Substitutions in a minibinder against the ribonuclease P protein component

The starting design was a 64-residue, three-helix minibinder that lay across the β-sheet of its target, the ribonuclease P protein component from Actinomycetota. All structures and binding effects described here were predicted, and none was measured.

Target sequence: MAAPGEPEGEGRKRGRLSRSGDFDRAYRDGRSHANRHVVLYAFPRAPDDAGDEVRLGVSVGRKVGGAVERNKVKRAMREAFWGLSERLPSGHDFVLVGRSGVAELVDREGTPGLKDSIATLLDEASAA

Starting design: MTQKEKDLKKGIALNRKIMETYERLSKEGASFEEFDKVAEKDFNKLMAIFGDDDELLDEVLAAQ

Backbone model:
């Protein structure tokens, strides 16, 4: 794989990370990416079990709050994730985990704030 | 060994276990819902270890 900064014919284009192939490279080994609010785990499906659909699991620890608060946060996480689904590679399963600060973010900024946080995470993962 | 170092080792092991669980259940033909349910315990343990320690969790994730 060519190093960043090489001549155009072989690797000048850092913006390629926004294409499908760049997402495949970022996620093909089952990686996780995090910021202060969430962790995103990605699992490529086995070839013989592959559909194109993305599937999502959501996990929120008990430190987030009681059952009502956790369900509110989980709903926001699902809504935020699916608002960004076109930016994710097909044929992958994901688990989105809420860290201890996620409930405050949802309370303060709602689903839009959480979506922005996840989008920033995806941008950082693509730039790597 | 400090408590931070012990927690780091536990976190790395849990993270690896989660990845291995996905692969095992996939080979066994289990549904994604089955993985999600099984893995929830390990995700909860991971979050319990790190609590509010974002730096320690980042170290665990970087170690893979």
């Amino acid at each position: 794989m060519a190093a960043p900064g090489e001549p155009e014919g072989e690797g000048r284009k850092r913006g390629r990370l926004s294409r499908s192939g760049d997402f495949d490279r970022a996620y093909r080994d089952g990686r996780s990416h995090a910021n202060r609010h969430v962790v995103l785990y990605a699992f490529p499906r086995a070839p013989d079990d592959a559909g194109d659909e993305v599937r999502l699991g959501v996990s929120v620890g008990r430190k987030v709050g009681g059952a009502v608060e956790r369900n509110k946060v989980k709903r926001a996480m699902r809504e935020a994730f699916w608002g960004l689904s076109e930016r994710l590679p097909s044929g992958h399963d994901f688990v989105l985990v809420g860290r201890s600060g996620v409930a405050e973010l949802v309370d303060r900024e709602g689903t839009p704030g959480l979506k922005d946080s996840i989008a920033t995470l995806l941008d950082e993962a693509s730039a790597a | 060994m400090t408590q931070k170092e012990k927690d780091l080792k536990k976190g790395i092991a849990l993270n690896r276990k989660i990845m291995e669980t996905y692969e095992r259940l996939s080979k066994e033909g289990a549904s994604f819902e089955e993985f999600d349910k099984v893995a929830e315990k390990d995700f909860n343990k991971l979050m319990a270890i790190f609590g509010d320690d974002d730096e320690l969790l980042d170290e665990v994730l970087a170690a893979q």

Binder helix 1 covered target Tyr41 and Phe43. On helix 2, binder Phe32 rested on the target strand from Arg55 to Gly57, while the binder's own Phe43 met target Tyr41, Val95 and Val97. Helix 3 supplied Asp54 and Asp58, which formed salt bridges with target Arg99. Each design was built on and compared with the best one so far, called the template.

1. F32W/Q64R changed binder Phe32, which lay against target Arg55, Leu56, Gly57 and Asp93, and binder Gln64, which hydrogen-bonded to target Ser32. The modelled interaction got weaker. Tryptophan kept only the Arg55 and Leu56 contacts, and arginine bonded to the target Gly30 backbone. The larger ring may have fitted poorly, although its effect was not isolated.

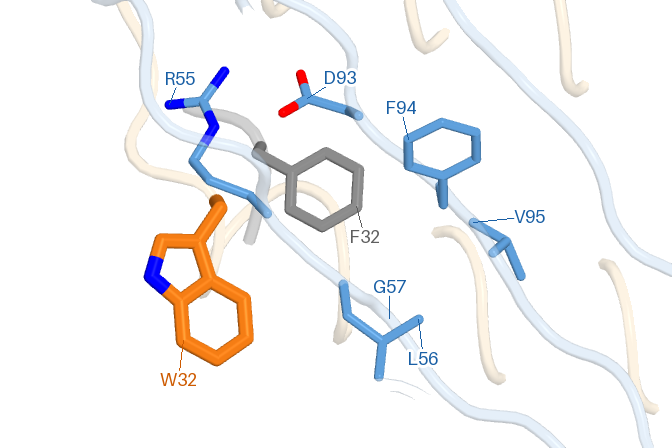
F32W beside target Arg55, Leu56, Gly57 and Asp93, with the old side chain gray, the new one orange and target residues blue. Here and below, any dashes link polar atoms that lie close in one sampled model; a bond that most other predictions lack is treated as absent in the text.

2. E40Y/D52N replaced binder Glu40, which grazed target Ser59 and Lys74, and binder Asp52, which hydrogen-bonded to target Ser100. The result was a predicted loss. Tyrosine remained peripheral and asparagine did not keep the bond, so a polar contact was apparently given up for little return.

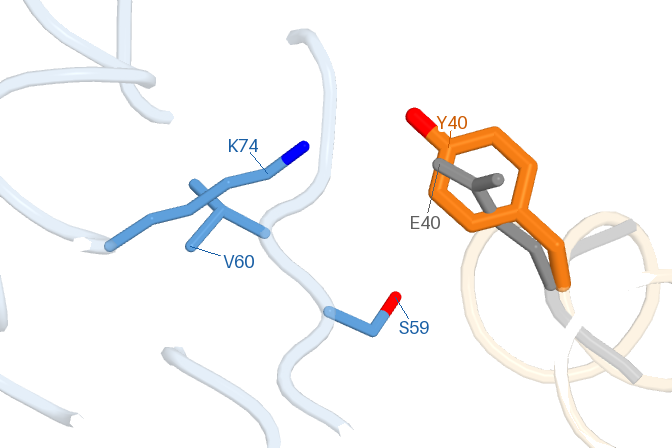
E40Y near target Ser59, Val60 and Lys74.

3. D36F/D54W altered binder Asp36, at the edge of target Gly57 and Val58, and binder Asp54, a salt-bridge partner of target Arg99. Predicted binding was essentially unchanged, and the template was kept. Phenylalanine covered target Gly57 to Ser59 and Val95, while tryptophan leaned on target Arg36 and Arg99. The added packing may have offset the lost salt bridge.

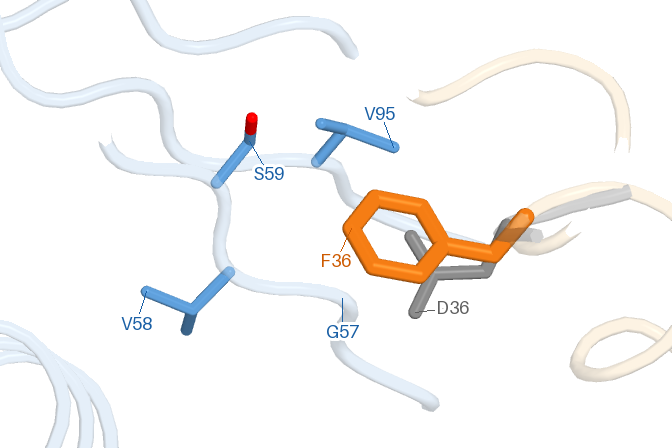
D36F with target Gly57, Val58, Ser59 and Val95.

4. In Y22M/M47V, the original binder Tyr22 had touched target Phe43 and hydrogen-bonded to Asp93, and binder Met47 had reached target Val97 and Arg99. The pair was computed to be neutral and was not adopted. In a shifted pose, Met22 still met target Phe43, while Val47 only skimmed Val97. Binder Ser26 now bonded to Asp93, perhaps standing in for the tyrosine hydroxyl.

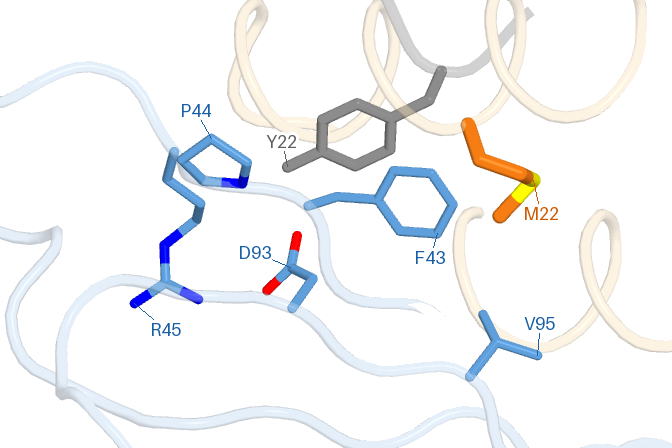
Y22M beside target Phe43 and Asp93.

5. F43Y/Q64Y placed tyrosines at binder Phe43, seated among target Tyr41, Val95 and Val97, and binder Gln64, the partner of target Ser32. The design was predicted to bind far more weakly. It could not be placed reliably, leaving its contacts unknown. Burying a hydroxyl in the nonpolar patch under position 43 was one plausible cost.

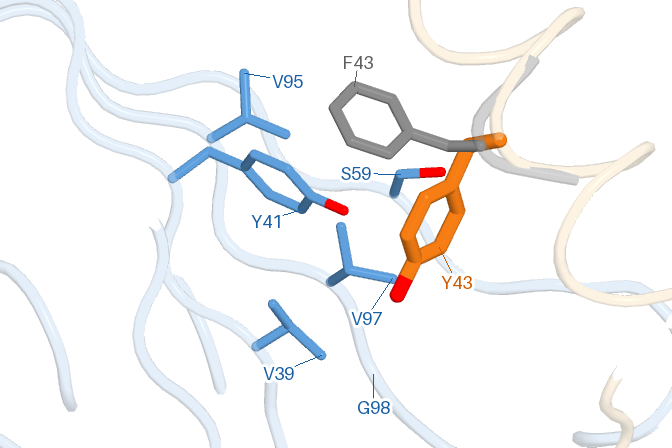
F43Y laid onto the template's pose, with target Tyr41, Val95 and Val97.

6. F32Y/L46Q added a hydroxyl to binder Phe32, next to target Gly57 and Asp93, and replaced binder Leu46, which brushed target Tyr41. A large predicted loss followed, and no dependable pose emerged. Both substitutions made hydrophobic positions more polar, and either could have been responsible.

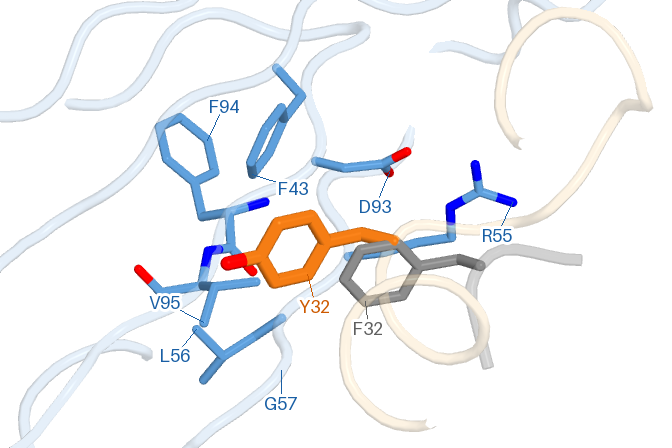
F32Y superimposed on the template's pose, with target Arg55, Gly57 and Asp93.

7. Y22I/L57D exchanged binder Tyr22, which engaged target Phe43 and Asp93, and binder Leu57, which rested against target Arg99. The modelled interaction got much weaker. Asp57 formed a salt bridge with Arg99, but the binder moved: its Ile18 and Phe35 left target Phe43, and its Phe43 left target Tyr41. The new charge pair seemingly could not repay the disturbed packing.

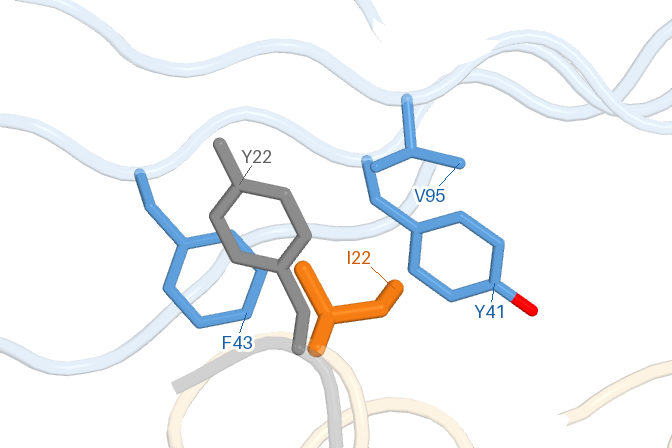
Y22I with target Tyr41, Phe43 and Val95, the old binder laid onto the new pose.

8. Y22H/F32T changed binder Tyr22 and Phe32, which both bordered target Asp93. The substitutions were expected to reduce affinity. Histidine preserved the bond to Asp93 and the contact with target Phe43, whereas threonine reached only target Arg55. Removal of the phenyl ring was therefore the likelier cause.

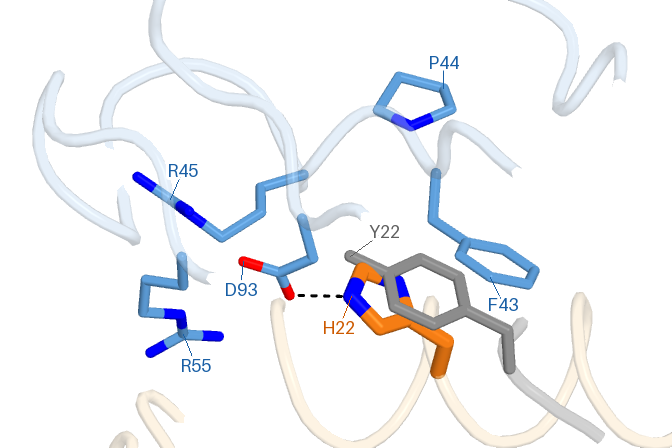
Y22H among target Phe43, Arg45 and Asp93.

9. E20K/D36L replaced binder Glu20, which had no persistent target contact, and binder Asp36, which lightly touched target Gly57 and Val58. The design was predicted to bind more tightly and became the template. Leucine settled against Gly57, and binder Phe32 gained target Val95, while Lys20 stayed free. A nonpolar side chain probably suited the flat glycine surface better than a carboxylate, though the lysine may also have contributed.

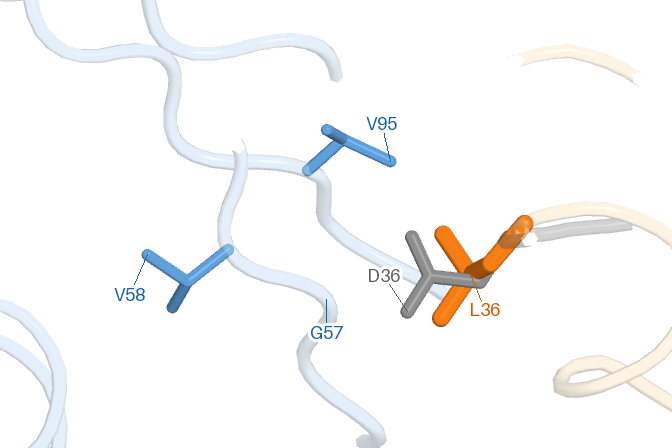
D36L beside target Gly57, Val58 and Val95.

10. L46K/L61A removed binder Leu46, marginally in contact with target Tyr41, and binder Leu61, which lay along target Ser32, His33 and Ala34. The pair was computed to be strongly unfavorable. Lysine hydrogen-bonded to Ser32 and Tyr41, but alanine scarcely reached the strand. Lost hydrophobic cover and partial burial of a charge may both have outweighed the new bonds.

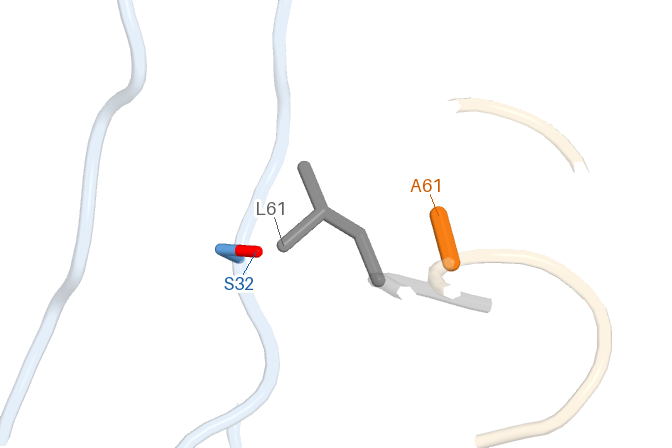
L61A near target Ser32, the old binder laid onto the new pose.

11. F32E/L57R introduced charges at binder Phe32, which spanned target Arg55 to Gly57, Asp93 and Val95, and binder Leu57, which touched target Ala34 and Arg99. There was a predicted loss. Glutamate paired with Arg55 but sat near Asp93, and arginine bonded to the target Asn35 backbone but approached Arg99. Like-charge repulsion probably added to the cost of losing the ring.

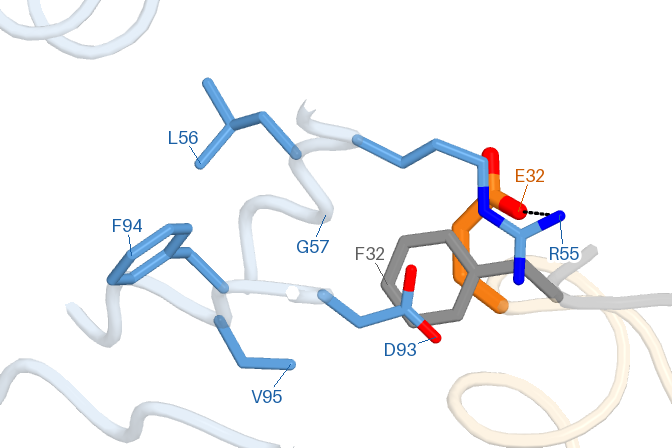
F32E with target Arg55, Gly57, Asp93 and Val95.

12. E23Y/M47V altered binder Glu23, which made no lasting target contact, and binder Met47, which met target Val39 and Val97. The modelled interaction got stronger, and both substitutions were carried forward. Tyrosine nestled against target Ala26, Tyr27 and Phe43 and hydrogen-bonded to the Pro44 backbone, while valine retained Val97. Since M47V had also appeared in neutral design 4, the tyrosine was the likelier, though unproven, source of the gain.

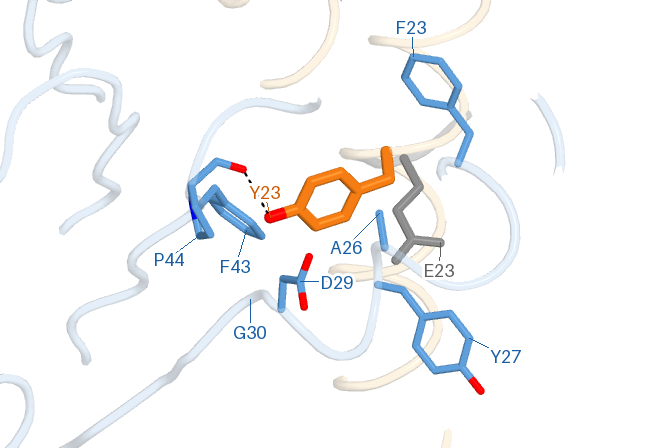
E23Y with target Ala26, Tyr27, Phe43 and Pro44, the old binder laid onto the new pose.

13. N15L/K27L put leucines at binder Asn15, hydrogen-bonded to target Ser32 and Tyr41, and binder Lys27, which touched target Phe23. Expected affinity stayed about level, so the template stood. Leu15 still lay against Tyr41, and Leu27 met target Arg19. Nonpolar contact may have compensated for the missing hydrogen bonds.

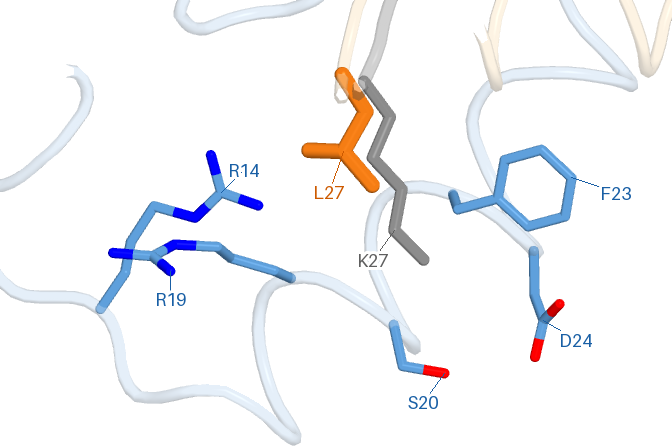
K27L near target Arg19 and Phe23.

14. N15M/Y23T changed binder Asn15, beside target Ser32 and Tyr41, and binder Tyr23, which engaged target Ala26, Tyr27, Phe43 and Pro44. The predicted loss was large. Methionine stayed on Tyr41, but threonine made no stable contact, and binder Met19 and Lys20 parted from Tyr27. Because design 13 had tolerated a nonpolar residue at position 15, removal of the tyrosine probably mattered more.

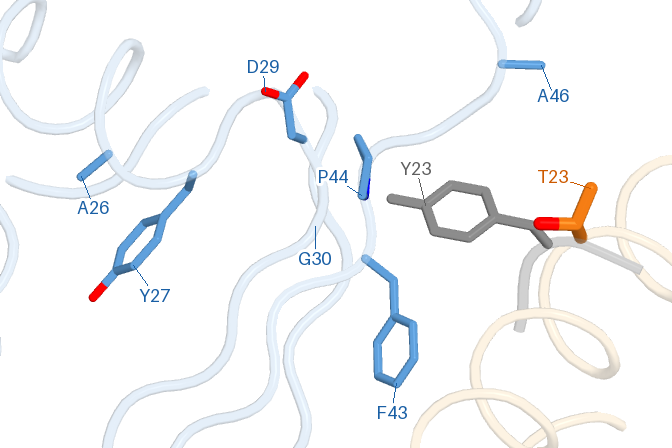
Y23T with target Ala26, Tyr27, Phe43 and Pro44.

15. Y23R/F32R replaced binder Tyr23, next to target Tyr27 and Phe43, and binder Phe32, on the strand carrying target Arg55. The design was predicted to bind much more weakly. The pose moved, Arg23 found no regular partner, and Arg32 lay against the similarly charged Arg55. Flexible cations appeared to be poor replacements for either ring.

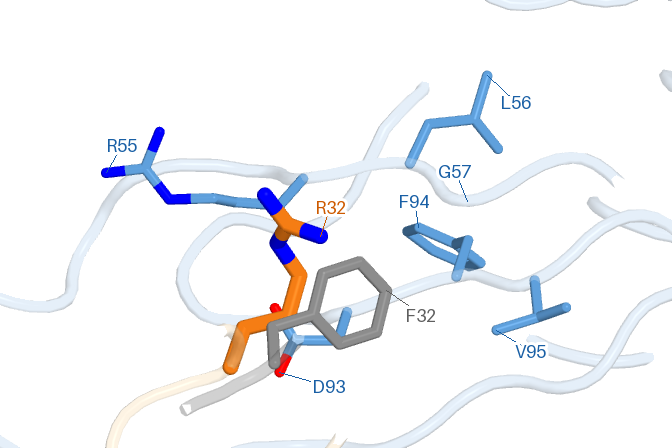
F32R beside target Arg55, Gly57 and Asp93.

16. D53E/L57I modified binder Asp53, on the fringe of target Arg99, and binder Leu57, in contact with target Ala34 and Arg99. The modelled interaction hardly changed, and neither substitution was kept. Isoleucine held the same partners and glutamate remained peripheral, consistent with each preserving the original chemistry.

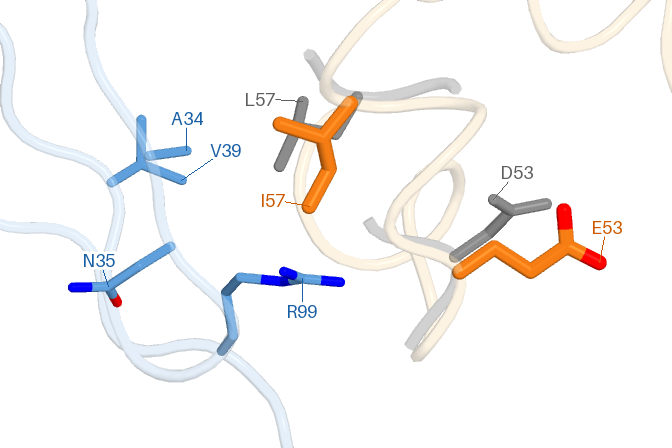
L57I and D53E with target Ala34, Asn35, Val39 and Arg99.

17. N15E/N44K exchanged binder Asn15, bonded to target Ser32 and Tyr41, and binder Asn44, bonded to target Ser59. The pair was computed to be unfavorable. Glutamate maintained the hydrogen bonds, whereas lysine lost Ser59 and came close to target Arg62. This suggested that the missing bond and repulsion at position 44 were the main costs.

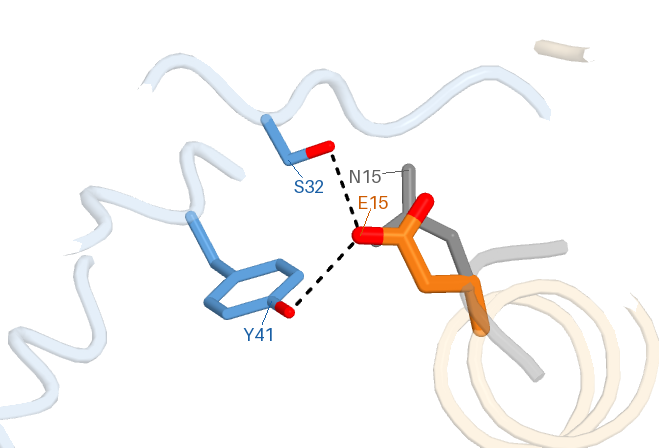
N15E beside target Ser32 and Tyr41.

18. Y22T/Y23F altered binder Tyr22 and Tyr23, which both touched target Phe43 and bonded to target Asp93 and the Pro44 backbone, respectively. The substitutions were expected to reduce affinity sharply. Both bonds disappeared, and although threonine still met Phe43, phenylalanine made only glancing contacts. The Tyr23 hydroxyl may have held its ring in place, but the change at position 22 confounded that reading.

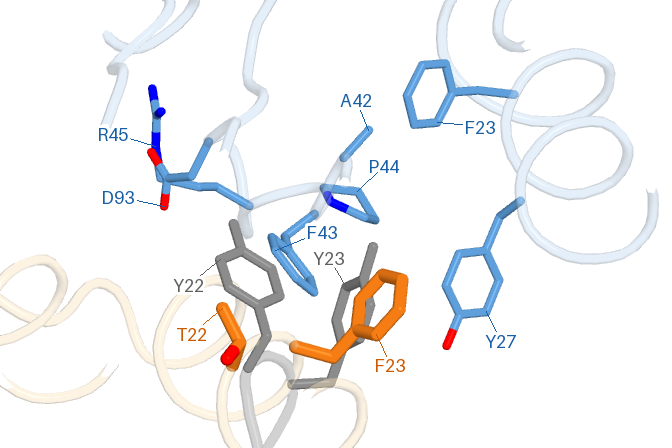
Y23F and Y22T with target Tyr27, Phe43, Pro44 and Asp93.

19. M19F/F50I replaced binder Met19, which touched target Tyr27, Gly30, Arg31, Tyr41 and Phe43, and binder Phe50, which grazed target Arg99. The outcome was a predicted gain, and this design became the template. Phe19 traded Tyr27 for target Ser32 and kept the other partners, while Ile50 stayed marginal. A rigid ring may have fitted better beside the target aromatics, but the contacts alone did not explain the gain.

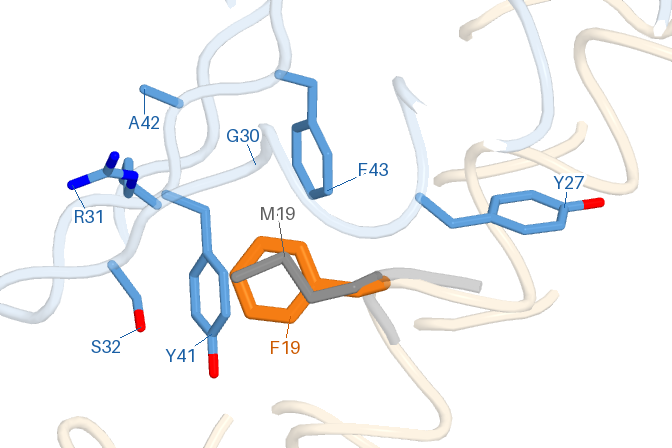
M19F among target Gly30, Arg31, Ser32, Tyr41 and Phe43.

Design 19 was the best overall. It carried M19F/E20K/E23Y/D36L/M47V/F50I, had a confidently modelled interface and was predicted to bind far more tightly than the starting design.

Final design: MTQKEKDLKKGIALNRKIFKTYYRLSKEGASFEEFLKVAEKDFNKLVAIIGDDDELLDEVLAAQ

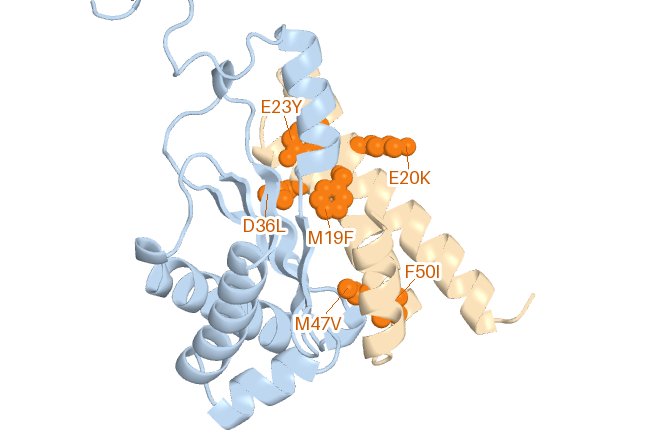
The whole final complex, with the target pale blue, the binder pale orange and side chains that differ from the start as orange spheres.

Because substitutions came in pairs, preferences at single positions remained inferences. The predictions favored an aromatic binder face over the target sheet: Phe19 beside target Tyr41 and Phe43, binder Phe32 over target Arg55 to Gly57, and binder Phe43 against target Val95 and Val97. Every design that replaced Phe32 was predicted to bind more weakly. Tyrosine suited binder position 23, where it combined ring packing with hydrogen bonds to the target backbone, and position 22, where it bonded to target Asp93, although methionine was tolerated there.

Around this core, the predictions favored aliphatic binder residues: leucine at 36 and 61, leucine or isoleucine at 57, and valine as an adequate choice at 47. Binder Asn44 and Asp54 supplied polar contacts to target Ser59 and Arg99, respectively. The predictions argued against adding polarity at binder positions 32, 43 and 46, shortening Tyr23 or Leu61, and placing positive charges near target Arg55, Arg62 or Arg99. New salt bridges did not rescue designs that gave up hydrophobic packing.